The target is an acyl-CoA thioesterase from Actinomycetota.

Target sequence: MKYSHKAFVRWDDLDAMGHVNNAKYLTFAQEARFEWSFMQHHSKGEMPGLMAMVVARAEVDFFKGIMLGGIFVDVDLWVEKIGNSSFNMVYEIRNGEDLCARIRTVQVGVDESVSKSRPLNEDERKFLEQYLIQEG

Starting minibinder sequence: GGEILDNPEFPSYDDWVEAIRERAGFATEQEAADYALANAEPIEDTAPSGRQRIYQRVRLPPR

The predicted pose of the binder on its target:
Amino acid sequence: MKYSHKAFVRWDDLDAMGHVNNAKYLTFAQEARFEWSFMQHHSKGEMPGLMAMVVARAEVDFFKGIMLGGIFVDVDLWVEKIGNSSFNMVYEIRNGEDLCARIRTVQVGVDESVSKSRPLNEDERKFLEQYLIQEG
Amino acid sequence: GGEILDNPEFPSYDDWVEAIRERAGFATEQEAADYALANAEPIEDTAPSGRQRIYQRVRLPPR
Repeated sequence: MKYSHKAFVRWDDLDAMGHVNNAKYLTFAQEARFEWSFMQHHSKGEMPGLMAMVVARAEVDFFKGIMLGGIFVDVDLWVEKIGNSSFNMVYEIRNGEDLCARIRTVQVGVDESVSKSRPLNEDERKFLEQYLIQEG
Repeated sequence: GGEILDNPEFPSYDDWVEAIRERAGFATEQEAADYALANAEPIEDTAPSGRQRIYQRVRLPPR
């Protein structure tokens, strides 16, 4: 399934050209991922869906600028692929019906010291599989 | 100084790690993954299409 997050666009997020700064799209994606994997579970007194992770890759395709602060935009996210120690995510950021950006990230499981990668555990795999959408 | 391996040049993260293992001569995939985590440099660029990328680059150790 897809997870939907509401991201608040601040006037401060706009650059001198009147568009949301390109770097902010990755911030929106990061906040959406955190809500999806941690905050939704924490607010219900549940264990987090994912343990410690690092981002190994991020790609942003820009389609349409966001030129207004003080609004909410929709961030839809899902899992595209699950590897041994990593997984791929897709994010689509929409202002109303307008697709503004598509983001892809790769996350890698790490130990508590962030010094070693680790295989995804069974609970993490089950969580990720709920959101897995493969073309096929 | 060894070969440079950029993560996006590989079909998956796992393929990138296996390439590190094979080309650097690590005995196990875990050793290669640990090396990547400890030694990768973040690279930021913009593709001709306008796609913004942030990814990992690793320089392989001497064999």

All structures and binding effects described here are predicted by computation; none has been measured.

## Mutant 1: Asn7Ile/Arg53Val

The Asn7Ile/Arg53Val mutant's predicted grip on the target is looser than that of the reference, the best design so far and at present the starting sequence. In the reference, the binder's loop residue Asn7 grazes target Arg57, and Arg53 on strand 3 rests against target Glu59. The mutant cannot be placed reliably on the target. Losing a positive charge beside Glu59 may contribute, but the two substitutions cannot be judged separately.

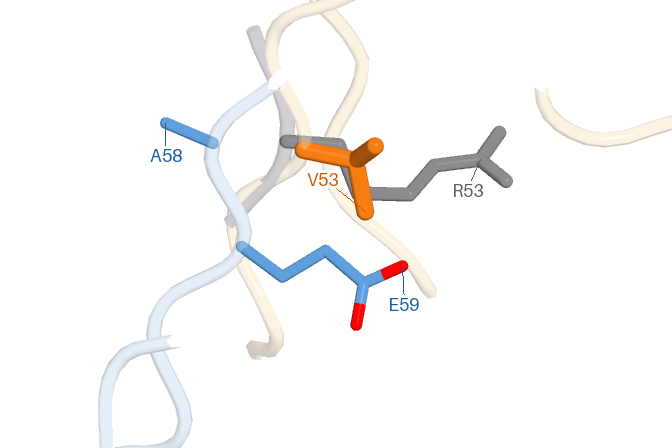
Arg53Val near target Ala58 and Glu59, with the old side chain in gray, the new one in orange and target residues in blue. Here and below, any dashes link polar atoms that lie close in one sampled model; the text counts only contacts that most of the models share.

## Mutant 2: Ile54Asp

The Ile54Asp substitution is predicted to reduce affinity greatly. Ile54, on strand 3, shares a main-chain hydrogen bond with target Ala58, whereas the mutant has no dependable bound structure. Aspartate is a poor strand former and is costly to shield from water, so it may disrupt this pairing.

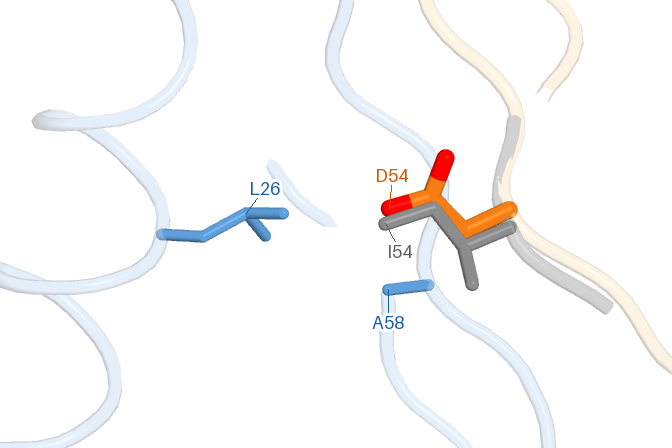
Ile54Asp with target Leu26 and Ala58.

## Mutant 3: Asp14Glu

Relative to the reference, Asp14Glu is predicted to bind better. Asp14, in helix 1, hydrogen-bonds to the backbone of target Asn84. Glu14 lies against target Gly83 and Asn84 and bonds to the backbone of Asn84, Ser85 and Ser86, as well as to the Ser86 side chain. The extra methylene apparently lets the carboxylate settle into this loop. This mutant becomes the reference.

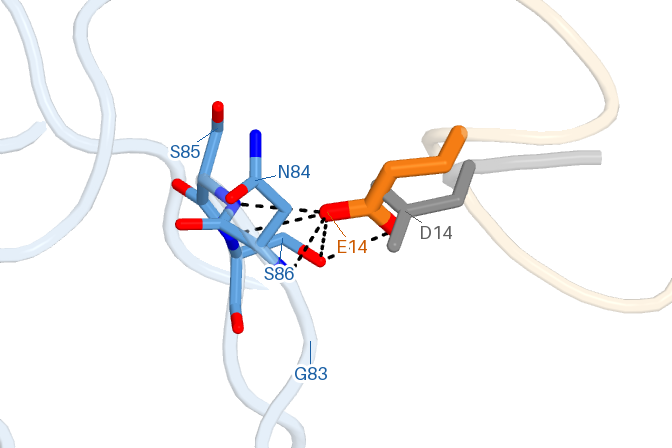
Asp14Glu with target Gly83, Asn84, Ser85 and Ser86.

## Mutant 4: Phe10Trp/Arg51Leu

Against the target, Phe10Trp/Arg51Leu is expected to perform worse than the reference. Either ring at loop position 10 only brushes target Arg57. On strand 3, Arg51 forms salt bridges with target Glu59 and Asp61; leucine touches both residues and the intervening Val60 but cannot pair with their charges. The lost bridges are the likelier cause.

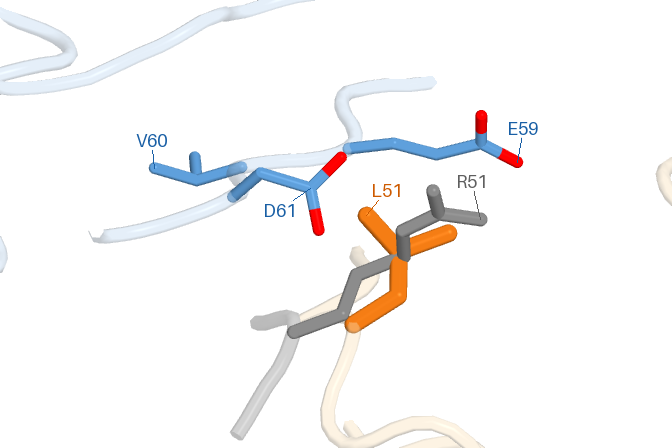
Arg51Leu with target Glu59, Val60 and Asp61.

## Mutant 5: Gln52Leu/Gln56Phe

The Gln52Leu/Gln56Phe mutant's modelled grip is tighter than before. Leu52 keeps the main-chain bond to target Val60 and the contact with Phe62, and now also packs against Val60. Phe56, further along strand 3, touches and pairs with target Ala56 as glutamine does, while binder Arg53 loses contact with target Glu59. Nonpolar side chains plausibly suit these nonpolar neighbors, although neither substitution can be credited alone. Both are carried forward.

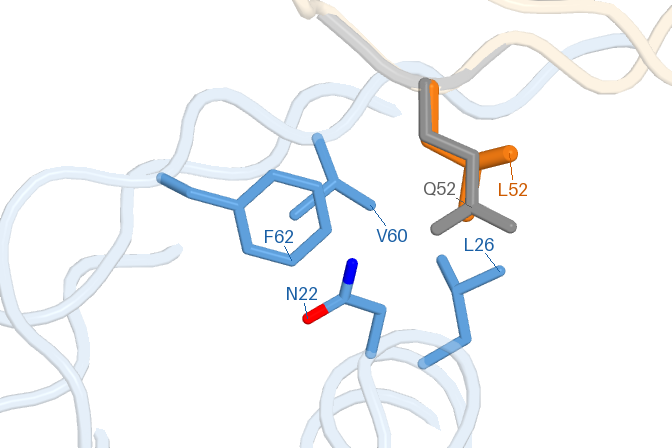
Gln52Leu with target Asn22, Leu26, Val60 and Phe62.

## Mutant 6: Tyr13Val/Leu37Gln

The Tyr13Val/Leu37Gln substitutions sharply reduce predicted affinity. Tyr13 in helix 1 covers target Ala56, Ser86 and Val108, and Leu37 in helix 2 leans on target Lys116 and Ser117. No convincing complex emerges for the mutant. Shrinking one side chain and making the other polar probably removes important packing, though the share of each is unknown.

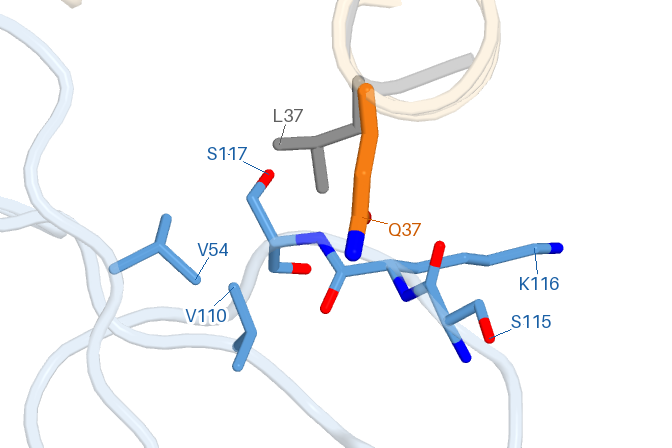
Leu37Gln with target Val54, Val110, Ser115, Lys116 and Ser117.

## Mutant 7: Asp34Ser/Phe56Gln

Compared with the reference, Asp34Ser/Phe56Gln is predicted to bind worse. Ser34 in helix 2 retains aspartate's contact with target Lys116. The restored Gln56 still touches target Ala56 but lacks the main-chain bond to it. This fits a preference for phenylalanine at position 56, but losing the negative charge near Lys116 could also matter.

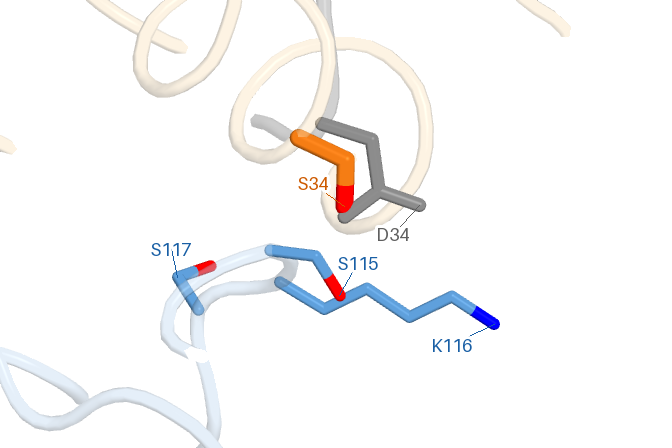
Asp34Ser with target Ser115, Lys116 and Ser117.

## Mutant 8: Arg51Leu

On its own, Arg51Leu is computed to perform worse than the reference. Leucine again lies against target Glu59, Val60 and Asp61, and the salt bridges disappear. This isolates one substitution from mutant 4 and suggests that nonpolar contact cannot replace charge pairing at this acidic patch.

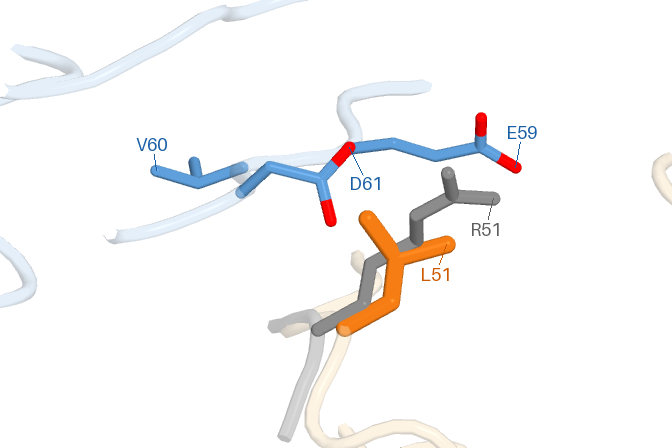
Arg51Leu beside target Glu59, Val60 and Asp61.

## Mutant 9: Gln30Leu/Phe56His

The Gln30Leu/Phe56His mutant's predicted hold on the target is looser than before. Gln30 in helix 2 hydrogen-bonds to the backbone of target Ser117, which leucine merely skims, although binder Asp34 gains a bond to that backbone. His56 preserves phenylalanine's contacts with target Ala56. The missing glutamine bond is a plausible cause, but the more polar ring may contribute.

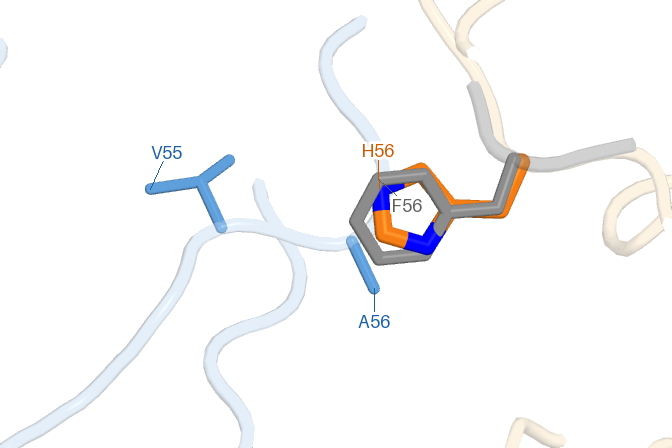
Phe56His with target Val55 and Ala56.

## Mutant 10: Asp34Asn

The Asp34Asn substitution is neutral with respect to predicted affinity. Asparagine stays against target Lys116 and adds a hydrogen bond to the backbone of target Ser117. That bond may simply offset the lost charge, so an added contact need not bring a net gain. The reference keeps Asp34.

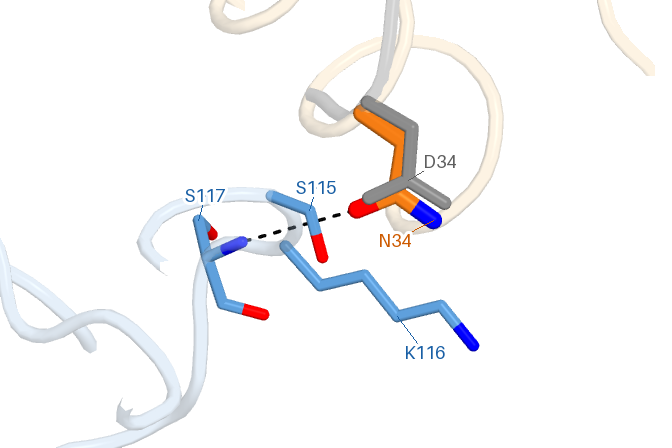
Asp34Asn with target Ser115, Lys116 and Ser117.

## Mutant 11: Pro8Ala/Ser12Asp

Relative to the reference, Pro8Ala/Ser12Asp is expected to bind better. Both positions lie in the loop before helix 1. Ser12 scarcely reaches target Lys81, whereas Asp12 forms a salt bridge with it. Ala8 gives up most of proline's contact with target Arg57, but the backbones of binder Asn7 and Phe10 now bond to that arginine. Asn7 also bonds to the backbone of target Ala56, which loses its contact with binder Tyr13 and its main-chain bond with binder Phe56. The gain may reflect the new charge pair, a loop freed to rearrange, or both. The two substitutions enter the reference.

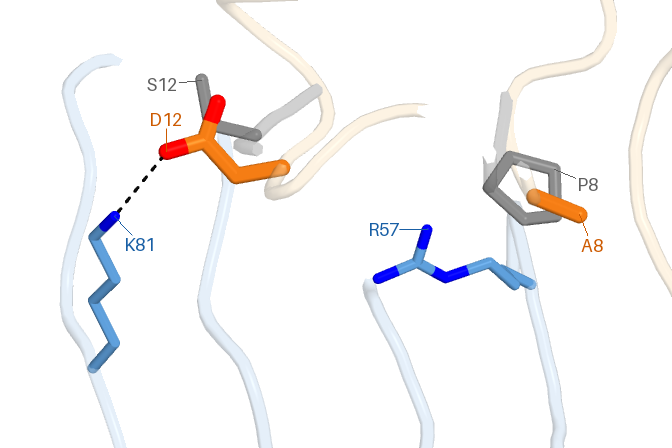
Ser12Asp and Pro8Ala with target Arg57 and Lys81.

## Mutant 12: Leu52Pro

Against the target, Leu52Pro is predicted to perform far worse than the reference. Proline keeps a main-chain bond with target Val60 and contact with Phe62, but loses the packing against Val60. Elsewhere, binder Arg51 gains contact with Val60, and binder Tyr13 and Phe56 recover their interactions with target Ala56. These contacts hardly explain so large a loss. Proline, with its constrained ring and no amide hydrogen, probably destabilizes strand 3.

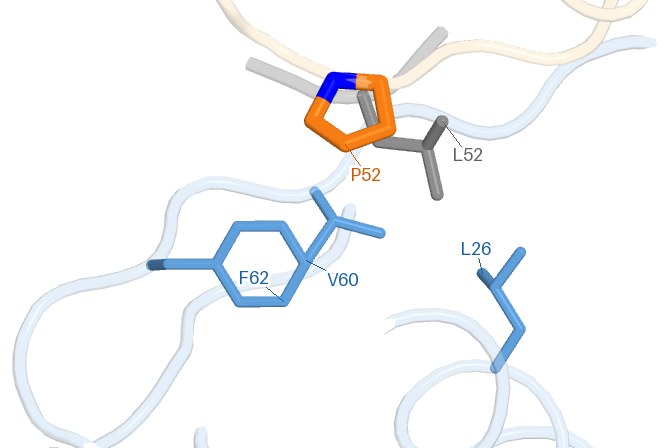
Leu52Pro with target Leu26, Val60 and Phe62.

## Mutant 13: Tyr13Phe

The Tyr13Phe mutant's computed grip is tighter than before. The ring remains against target Ser86 and Val108 and now also meets Ser117, while the backbone of binder Pro11 gains a hydrogen bond to target Asn88. Removing the hydroxyl may let the ring sit more comfortably on this partly nonpolar surface. Phe13 is carried forward.

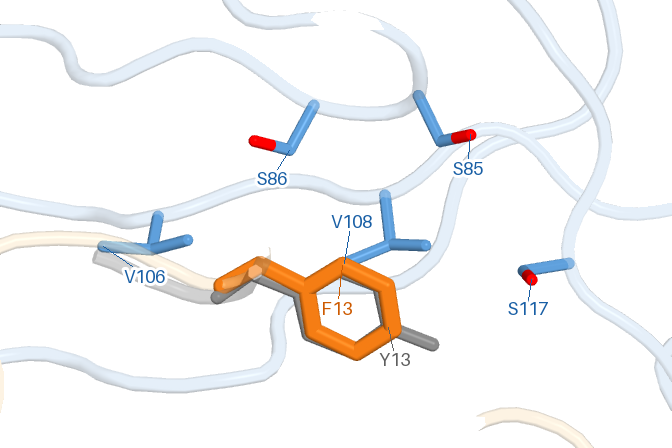
Tyr13Phe with target Ser85, Ser86, Val106, Val108 and Ser117.

## Mutant 14: Gln30Asn/Arg51Lys

The Gln30Asn/Arg51Lys substitutions reduce predicted affinity. Gln30 bonds to both the backbone and the side chain of target Ser117, but the shorter asparagine makes no lasting contact. Lys51 preserves the salt bridges to target Glu59 and Asp61. Insufficient reach at position 30 is therefore the simpler explanation, although a cost from lysine is not excluded.

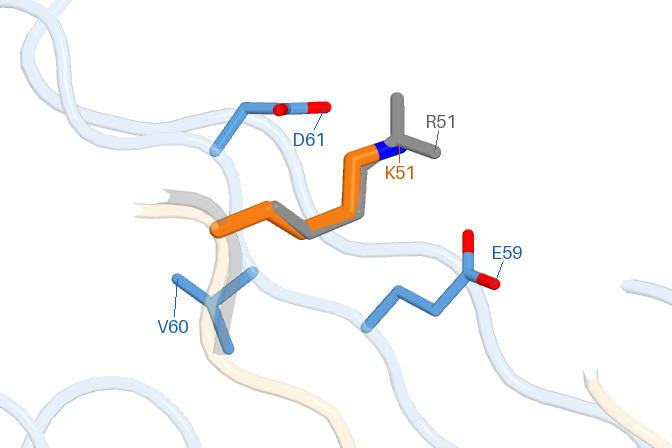
Arg51Lys with target Glu59, Val60 and Asp61.

## Mutant 15: Ile54Arg

Ile54Arg is predicted to bind about as well as the reference. Arginine maintains the main-chain bond to target Ala58 and adds contact with target Leu26. Set beside Ile54Asp, this suggests that the position tolerates a charge on a long side chain compatible with a strand. The reference keeps Ile54.

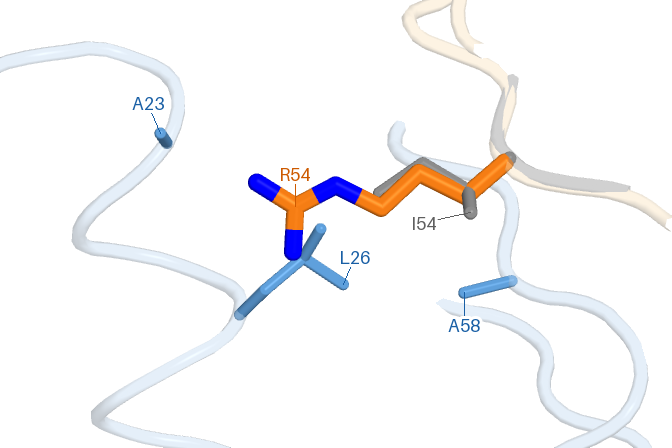
Ile54Arg with target Ala23, Leu26 and Ala58.

## Mutant 16: Ala8Glu/Phe13Tyr

In the modelled complex, Ala8Glu/Phe13Tyr performs worse than the reference. Ala8 lightly touches target Arg57 and Glu59, whereas Glu8 brings a like charge close to Glu59. Tyr13 exchanges contact with target Ser117 for Ala56. Binder Asn7 no longer packs against target Arg57, and binder Pro11 loses its bond to target Asn88. Restoring tyrosine undoes a favorable substitution, and charge repulsion may add to the cost.

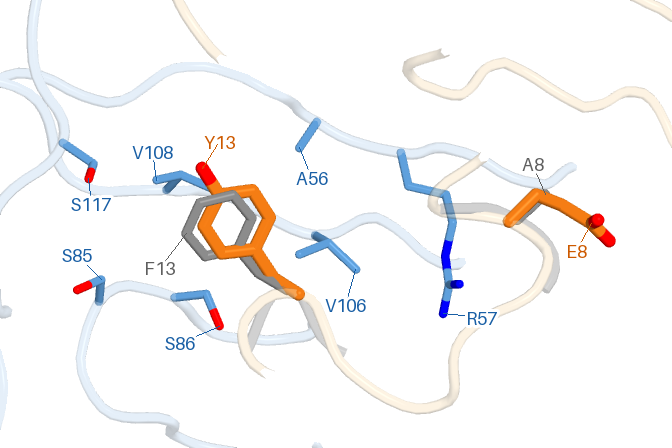
Phe13Tyr and Ala8Glu with target residues including Ala56, Arg57, Ser86, Val108 and Ser117.

## The resulting design

The best design overall is mutant 13, which carries Pro8Ala/Ser12Asp/Tyr13Phe/Asp14Glu/Gln52Leu/Gln56Phe. It is predicted to bind far better than the starting design, and its interface is modelled with confidence.

Final sequence: GGEILDNAEFPDFEDWVEAIRERAGFATEQEAADYALANAEPIEDTAPSGRLRIYFRVRLPPR

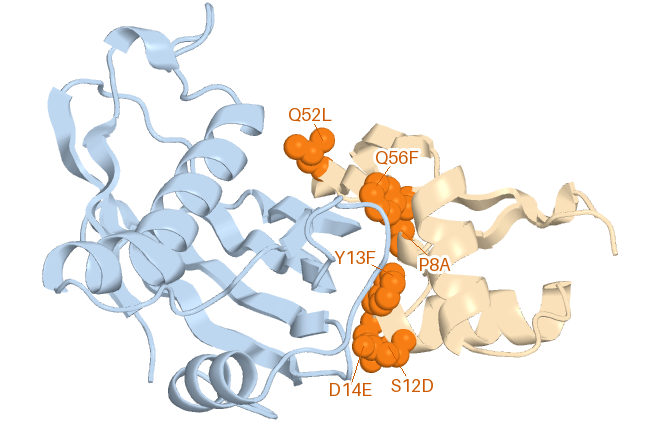
The final complex, with the target in pale blue, the binder in pale orange and side chains that differ from the start as orange spheres.

## What the target asks of a binder

The predictions favor a binder strand that pairs with target Val60 and Ala58 through positions 52 and 54. Leu52 and Phe56 are preferred as a pair over glutamines, and position 54 accepts isoleucine or arginine. Position 51 calls for a positive charge facing target Glu59 and Asp61, with arginine the best supported choice.

Around helix 1, the predictions favor phenylalanine at position 13 against target Ser86, Val108 and Ser117, and glutamate at position 14 to reach the target backbone from Asn84 to Ser86. Asp12, opposite target Lys81, is favored together with Ala8, in a loop whose backbone bonds to target Arg57. In helix 2, the best design keeps Gln30 for hydrogen bonding to target Ser117 and Leu37 for packing against target Lys116 and Ser117, although neither is tested alone. Position 34 accepts aspartate or asparagine.

The clearest things to avoid are proline at binder position 52, aspartate at 54 and leucine at 51. Evidence from paired substitutions also argues, less directly, against a small residue at 13, a polar one at 37, a shorter or nonpolar one at 30, and an acidic one at 8 beside target Glu59.